# Mutations in an antibody Fv modelled against a bacterial RNA-binding protein

The target was a bacterial RNA-binding protein, or possibly one domain of it, and the binder was an antibody Fv with a heavy chain (HC) and a light chain (LC). Residues are numbered sequentially along each chain, and those without a chain label belong to the target.

Target sequence: MQYTKTSENPIVITIKKMPISLGQFLKFADLVQDGVEAKIVILQGEVKVNDSIETRRGRKLYPKDTVVFRDKTMLLVTGTCP

Starting Fv: VH: QVQLKESGPGLVAPSQSLSITCTVSGFSLKSIIVNWVRQPPGKGLEWLGMIIDGEIMSYNSALKSRLSISKDNSKSQVFLKMNSLHTDDTARYYCARYGFRLREYWGQGTTLTVSS VL: DIQMTQSPASLSASVGETVTITCRASGNIKNRRAWYQQKQGKSPQLLVYYANNLADGVPSRFSGSGSGTQYSLKINSLQPEDFGSYYCQHYDALLRTFGGGTKLEIK

Backbone model:
């Protein structure tokens, strides 16, 4: 088994209200332009949630969930919006 | 078991229209992206268009005026239609479930010959 | 639309050699690029996606490189099963574009 490190320089994303759907999250984080792009990148397997490929745009995300999309690793936390 | 299978007319005259059917098993059309790709004999691949979640279509801009993609969700079928055929449209036509981290599934392809 | 210019159009090589196939995009494609292999008489198969990630089951002798508008597929230590055609592809949310292809033939 290869060494698994938390190799992430995770980008911490603060979200005031959770749960948030995966599609809404990608839009919120400015990773996609609109809902159609969110749907496409999710359906074509570009997104992992908690180390598993996620193909459901409606997957609910909670505090401490990790989202990997392309070259970004993101950790979701609850907090006050800036 | 996931499969995509193309079926089409085989031989069509110039100026007429083509309809090719992609029958999908193992997935709902709402859970996938289906792409259409063709390959003329001895030549390269050309992307034609796709249908996303069984609802949203996108097309190769050079062919857009002659193409349409439609579906029948109850039969899990996607249809590629092309008008005003030319001999240059002679090719093997594929449908494929597209994905990067996902296993891709390609049909065997169906050959269309456009000839007088 | 983005155009993909692939070179060379054909390439002859021997088993054990290392080859490189290059693709140039007409504009910045931001790592949204892929490589496909097509063996004679078969459907295409994905090799590399989103910059340089190998698809599952692809041998490590395949590698992608490059950035911006120009990128390459390198095949180290060619095996008999590697002969066939290779296509680069650019993709965005709504569009896909293949390069013209490279036939890799046994010398």
């Amino acid at each position: 088994m290869q060494y698994t490190k938390t190799s992430e320089n995770p980008i911490v994303i603060t979200i005031k209200k959770m749960p948030i759907s995966l599609g809404q999250f990608l839009k919120f984080a400015d990773l996609v332009q609109d809902g159609v792009e969110a749907k496409i990148v999710i359906l074509q397997g570009e997104v992992k949630v908690n180390d598993s490929i996620e193909t459901r745009r409606g997957r609910k995300l909670y505090p401490k969930d990790t989202v990997v999309f392309r070259d970004k690793t993101m950790l979701l936390v609850t907090g006050t919006c800036p | 078991q996931v499969q995509l299978k193309e079926s089409g007319p085989g031989l069509v005259a110039p100026s007429q229209s083509l309809s090719i059917t992609c029958t999908v098993s193992g997935f709902s059309l709402k859970s996938i992206i289906v792409n259409w790709v063709r390959q003329p004999p001895g030549k390269g691949l050309e992307w034609l268009g796709m249908i996303i979640d069984g609802e949203i279509m996108s097309y190769n801009s050079a062919l857009k005026s002659r193409l349409s993609i439609s579906k029948d969700n109850s039969k899990s079928q996607v249809f590629l239609k092309m008008n005003s055929l030319h001999t240059d449209d002679t090719a093997r036509y594929y449908c494929a479930r597209y994905g990067f981290r996902l296993r891709e599934y390609w049909g065997q392809g169906t050959t269309l010959t456009v000839s007088s | 639309d983005i155009q993909m210019t692939q070179s060379p159009a054909s390439l002859s090589a021997s088993v054990g050699e290392t080859v490189t196939i290059t693709c140039r995009a007409s504009g910045n494609i931001k790592n949204r690029r892929a490589w496909y292999q097509q063996k004679q008489g078969k459907s295409p198969q994905l090799l590399v996606y989103y910059a340089n990630n190998l698809a599952d089951g692809v041998p490590s002798r395949f590698s992608g490189s490059g950035s911006g508008t120009q990128y390459s597929l390198k095949i180290n230590s060619l095996q008999p099963e590697d002969f066939g055609s290779y296509y680069c592809q650019h993709y965005d949310a709504l569009l896909r574009t293949f390069g013209g292809g490279t036939k890799l033939e046994i010398k």

The site comprised a helical face (V36, E37, K39, I40, L43, Q44), the strand residues V47 and K48, and the loop residues G45, E46, I53, T55, R70 and D71. In the starting model, CDR-H1, CDR-H2 and CDR-L3 met the helix, CDR-H3 lay across its end and the adjoining loops, and CDR-L1 and CDR-L2 faced R70.

All structures and outcomes described here were computed, not measured. Each candidate was compared with the parent sequence, meaning the best design up to that point.

## LC L94F

LC L94, in CDR-L3, only grazed V36 and I40. Phenylalanine here left predicted binding about the same, and the parent sequence was kept. The ring settled against both residues, but HC F100 lost its backbone hydrogen bond to Q44 and HC L102 left T55, which may have offset the added hydrophobic contact.

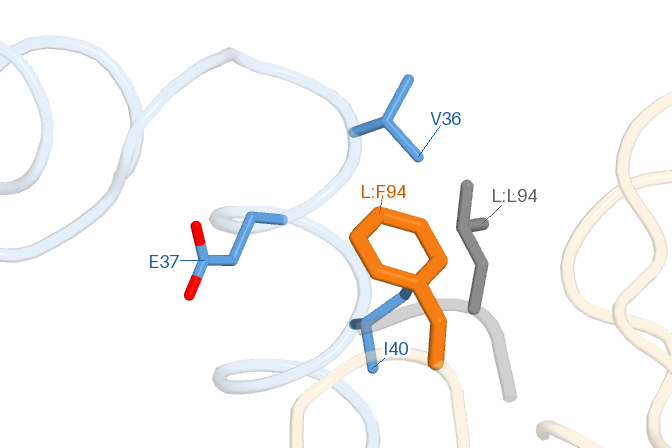
LC L94F beside target V36, E37 and I40, with the old side chain in gray, the new one in orange and target residues in blue. Dashes in these pictures mark polar contacts in a single prediction; the description keeps to bonds found in a majority of the models.

## LC Y50K

LC Y50, in CDR-L2, rested against R70. The lysine candidate came out far behind in the prediction, and its position on the target could not be modelled reliably. An aromatic ring can stack against arginine, whereas lysine probably forfeited that interaction and brought a like charge close.

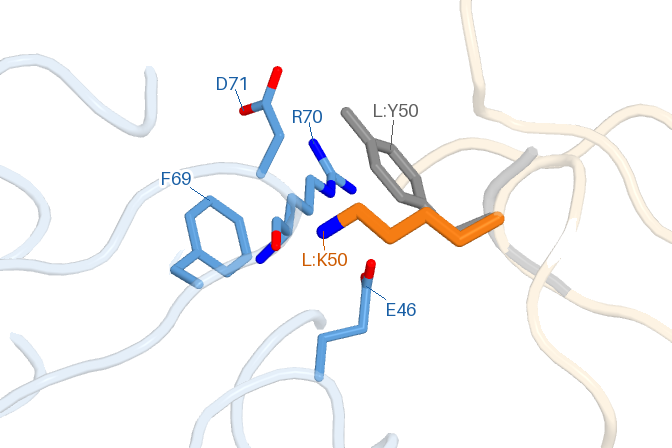
LC Y50K laid onto the parent's pose, with target E46, F69, R70 and D71.

## HC I33W

HC I33, in CDR-H1, lay against I40 and L43 on the helix. Tryptophan was predicted to diminish binding sharply and gave no dependable model of the complex. The large, rigid indole probably did not fit a space suited to a compact aliphatic side chain.

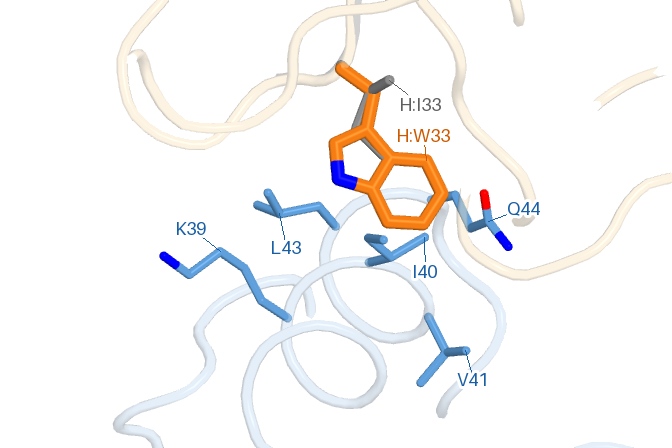
HC I33W overlaid on the parent's pose, near target K39, I40, L43 and Q44.

## HC L102G

HC L102, in CDR-H3, covered G45, I53 and T55. With glycine in its place, the candidate underperformed badly in silico and its binding mode was uncertain. Removing the side chain presumably uncovered this patch and may also have made the loop more flexible.

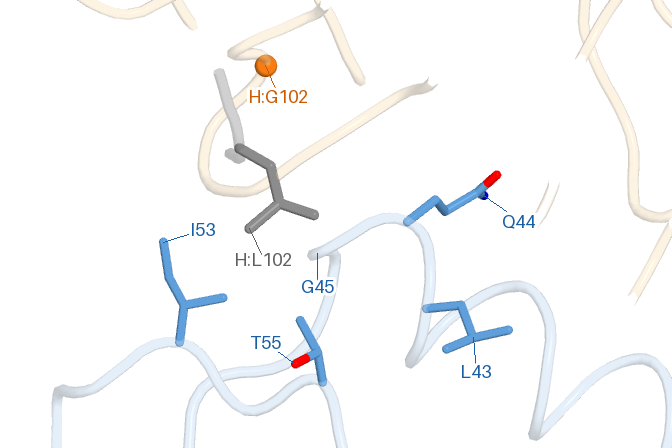
HC L102G superimposed on the parent's pose, with target G45, I53 and T55.

## HC G99D

HC G99, in CDR-H3, made only marginal contact with Q44. The prediction put the aspartate candidate far behind, without a trustworthy placement on the target. One plausible cause was the cost of burying a carboxylate with no positive partner.

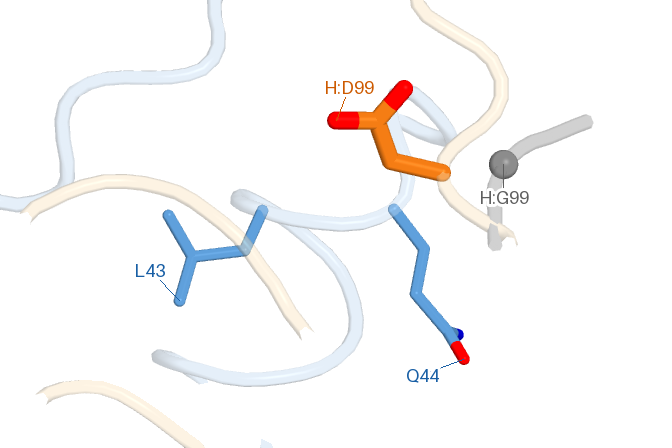
HC G99D near target L43 and Q44.

## HC I33Y

Tyrosine was next substituted for HC I33, the residue lying against I40 and L43. It underperformed by a wide margin in silico, again leaving the complex poorly defined. Together with the tryptophan result, this suggested too little room for a large aromatic ring against the helix.

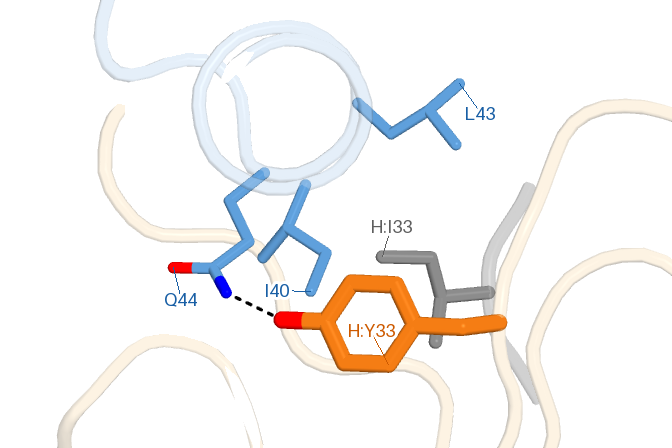
HC I33Y near target I40, L43 and Q44.

## LC Y50S

This mutation replaced the LC Y50 ring beside R70 with serine. Predicted binding fell steeply, and no reliable arrangement of the complex emerged. Because serine is uncharged, repulsion alone could not account for both results at this position, and loss of the ring was the likelier common cause.

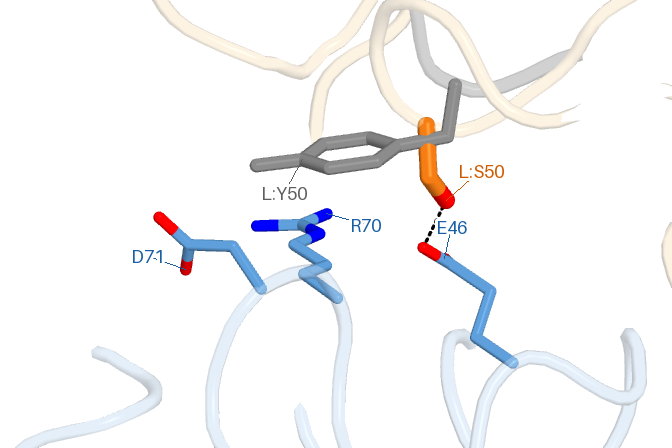
LC Y50S with target E46, R70 and D71.

## HC G54D

HC G54, in CDR-H2, had no consistent contact with the target. The aspartate candidate came out ahead in the prediction and became the parent sequence.

The new residue made no consistent contact either. Elsewhere, HC R101 gained a backbone hydrogen bond to G45, while HC D53 lost its packing against K39 and HC L102 its contact with T55. An indirect effect on loop conformation was possible, but these mixed changes did not clearly explain the gain.

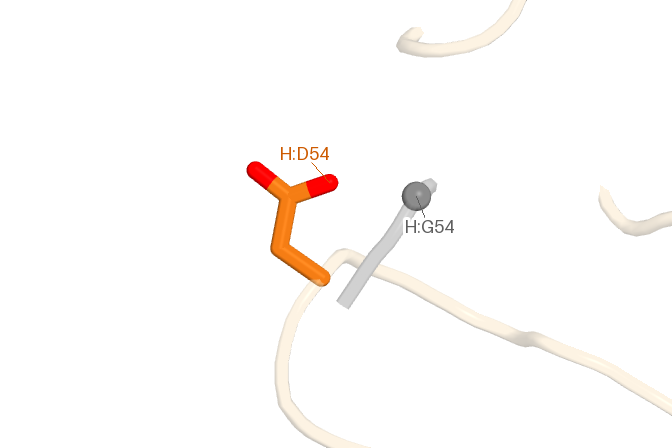
HC G54D, with no target residue close enough to be drawn.

## HC F100I

HC F100, in CDR-H3, lay against Q44 and E46 and formed a backbone hydrogen bond with Q44. Isoleucine was predicted to diminish binding greatly and was not retained. It kept the same neighbours and the hydrogen bond, so the contacts did not explain the drop. A flat ring may have fitted this surface better than a β-branched side chain.

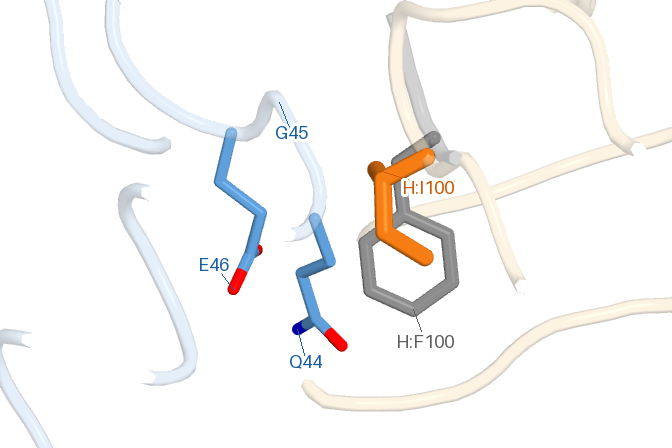
HC F100I with target Q44, G45 and E46.

## HC R101M

HC R101, in CDR-H3, stretched over G45, E46, K48 and I53, with hydrogen bonds to the backbones of G45 and E46. Its positive charge lay close to that of K48. Methionine was predicted to boost binding and was carried forward alongside HC G54D.

HC M101 lost the bond to E46, but kept the backbone bond to G45 and all the packing, which now extended to V47. A long, neutral side chain probably covered the same surface without repelling K48.

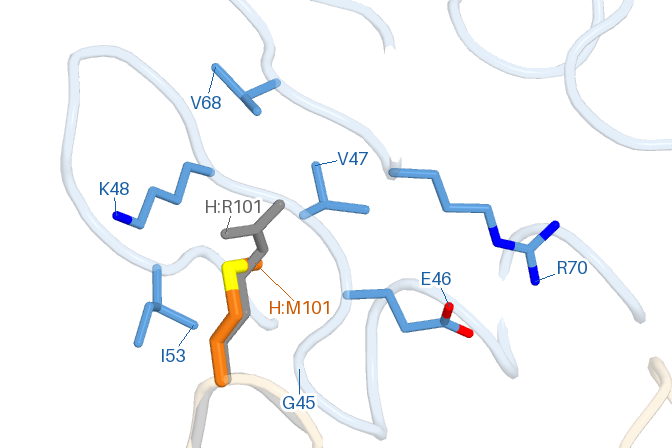
HC R101M with target G45, E46, V47, K48 and I53.

## HC Y98L

HC Y98, in CDR-H3, only brushed Q44. The leucine candidate outperformed the parent sequence in silico and replaced it, now carrying HC G54D+Y98L+R101M. Leucine was just as marginal a contact, but HC L102 gained contact with Q44 and regained T55. The smaller residue may have let the loop settle more closely onto the target.

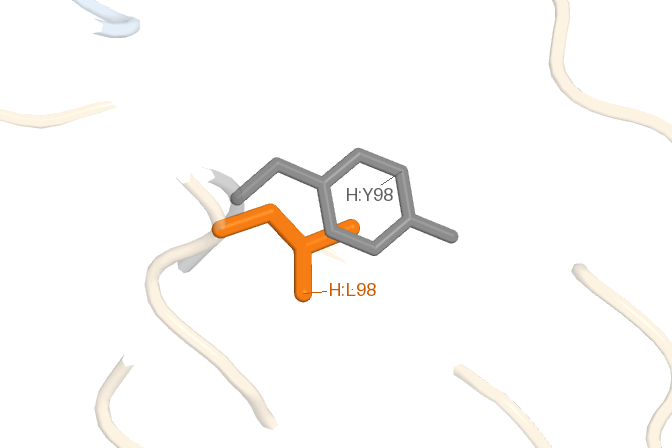
HC Y98L, shown without target residues because none lay close enough.

## HC F100A

HC F100, still against Q44 and E46, was next shortened to alanine. This candidate came out behind in the prediction. The backbone bond to Q44 and the contact with E46 survived, but the packing against Q44 did not. As with isoleucine, the hydrogen bond apparently could not make up for the missing ring.

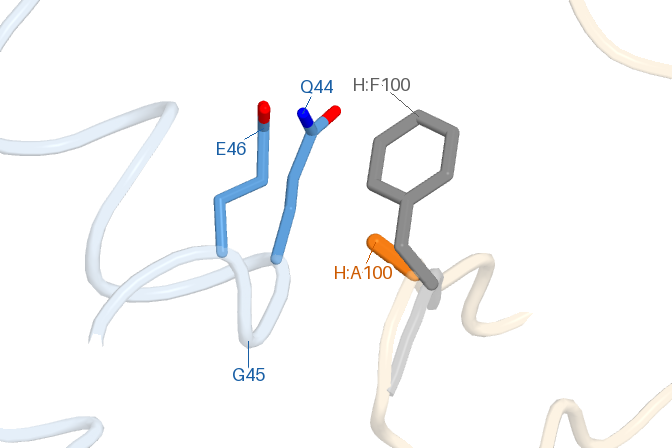
HC F100A beside target Q44, G45 and E46.

## LC Y50W

LC Y50 by now touched both R70 and D71. Tryptophan performed on a par with it in silico, so tyrosine stayed. The indole kept the contact with R70 but not with D71. Set against the lysine and serine results, this pointed to an aromatic face beside R70 as the important feature.

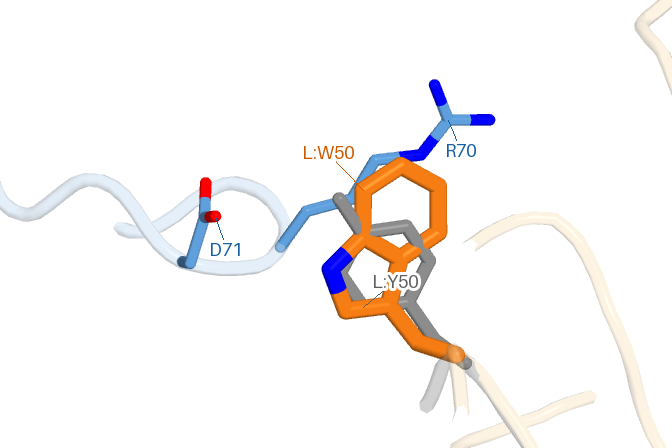
LC Y50W with target R70 and D71.

## HC S31N

HC S31, in CDR-H1, just reached L43. Asparagine made no appreciable difference to predicted binding and was not adopted. It sat more fully against L43, but HC I52 lost contact with K39 and HC L102 with Q44, changes that may have cancelled out.

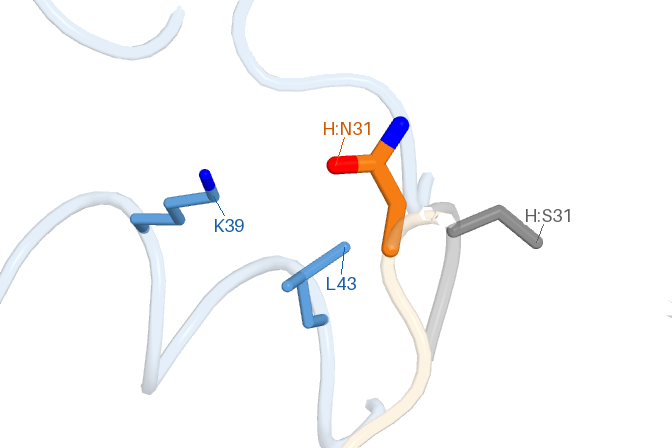
HC S31N near target K39 and L43.

## HC E55D

HC E55, in CDR-H2, did not engage the target consistently. The aspartate candidate came out level in the prediction, leaving the parent sequence in place. It too formed no stable contact, as might be expected when an acidic side chain outside the interface is merely shortened.

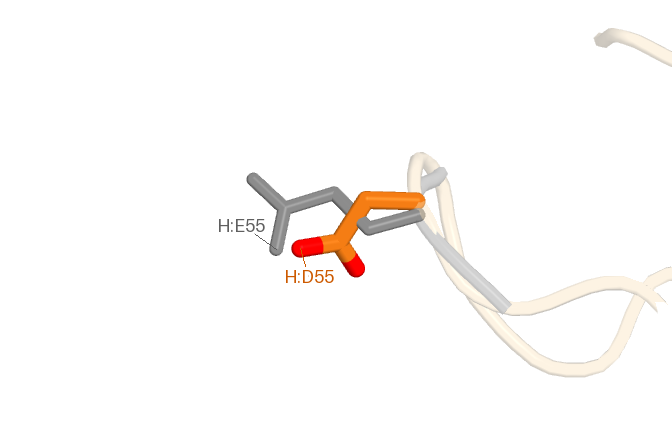
HC E55D, with no target residue near enough to appear.

## HC G99F

HC G99, with its slight contact to Q44, was here changed to phenylalanine. Predicted binding was essentially unchanged, and glycine was kept. The ring reached L43, Q44, G45, I53 and T55, while HC L102 lost Q44, G45 and T55, so one residue seemed largely to take over the other's role. Tolerance of this bulk suggested that charge rather than size had hindered aspartate, although the parent sequence had changed in between.

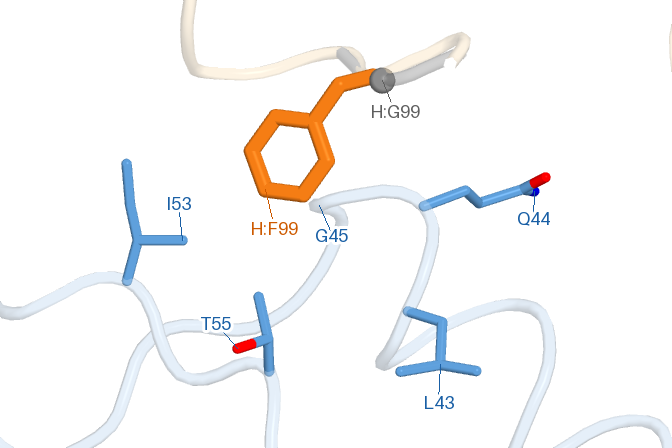
HC G99F with target L43, Q44, G45, I53 and T55.

## The resulting design

The best design overall carried HC G54D+Y98L+R101M and an unchanged LC. It came out far ahead of the starting Fv in the prediction, and its interface was modelled with confidence.

Final Fv: VH: QVQLKESGPGLVAPSQSLSITCTVSGFSLKSIIVNWVRQPPGKGLEWLGMIIDDEIMSYNSALKSRLSISKDNSKSQVFLKMNSLHTDDTARYYCARLGFMLREYWGQGTTLTVSS VL: DIQMTQSPASLSASVGETVTITCRASGNIKNRRAWYQQKQGKSPQLLVYYANNLADGVPSRFSGSGSGTQYSLKINSLQPEDFGSYYCQHYDALLRTFGGGTKLEIK

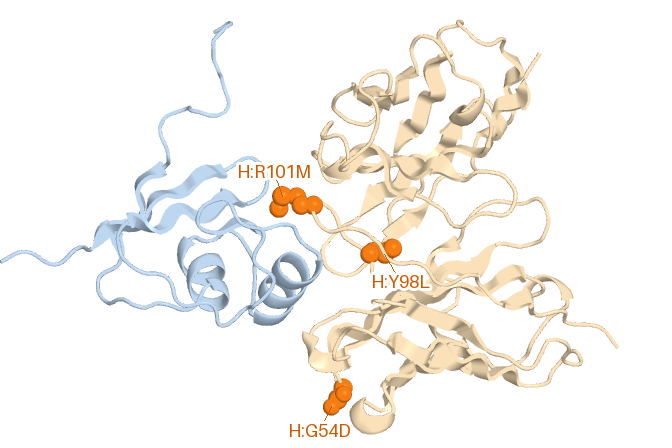
The whole final complex, with the target in pale blue, the binder in pale orange and the side chains that differ from the start as orange spheres.

## What the predictions favor against this target

The predictions favored a CDR-H3 bonded to the backbone of Q44 and G45 and covering the surrounding surface with uncharged side chains. That meant an aromatic ring at HC 100 against Q44 and E46, a long neutral residue at HC 101 along V47 and K48, and leucine at HC 102 over I53 and T55. They also favored a compact aliphatic residue at HC 33 against I40 and L43, and tyrosine or tryptophan at LC 50 beside R70. Leucine at HC 98 and aspartate at HC 54 helped in silico, apparently indirectly.

The modelled interface also included HC I52 and HC I56 on the helix, a salt bridge from HC D53 to K39, LC A93 against E37 and a hydrogen bond from LC R96 to Q44, although none of these residues was varied.

The predictions argued against large aromatics at HC 33, aspartate at HC 99, a positive charge next to K48, and removal of the rings at HC 100 and LC 50 or the side chain at HC 102. Extra contact at LC 94, HC 31 or HC 99 brought no predicted gain, and in each case came with lost contacts elsewhere.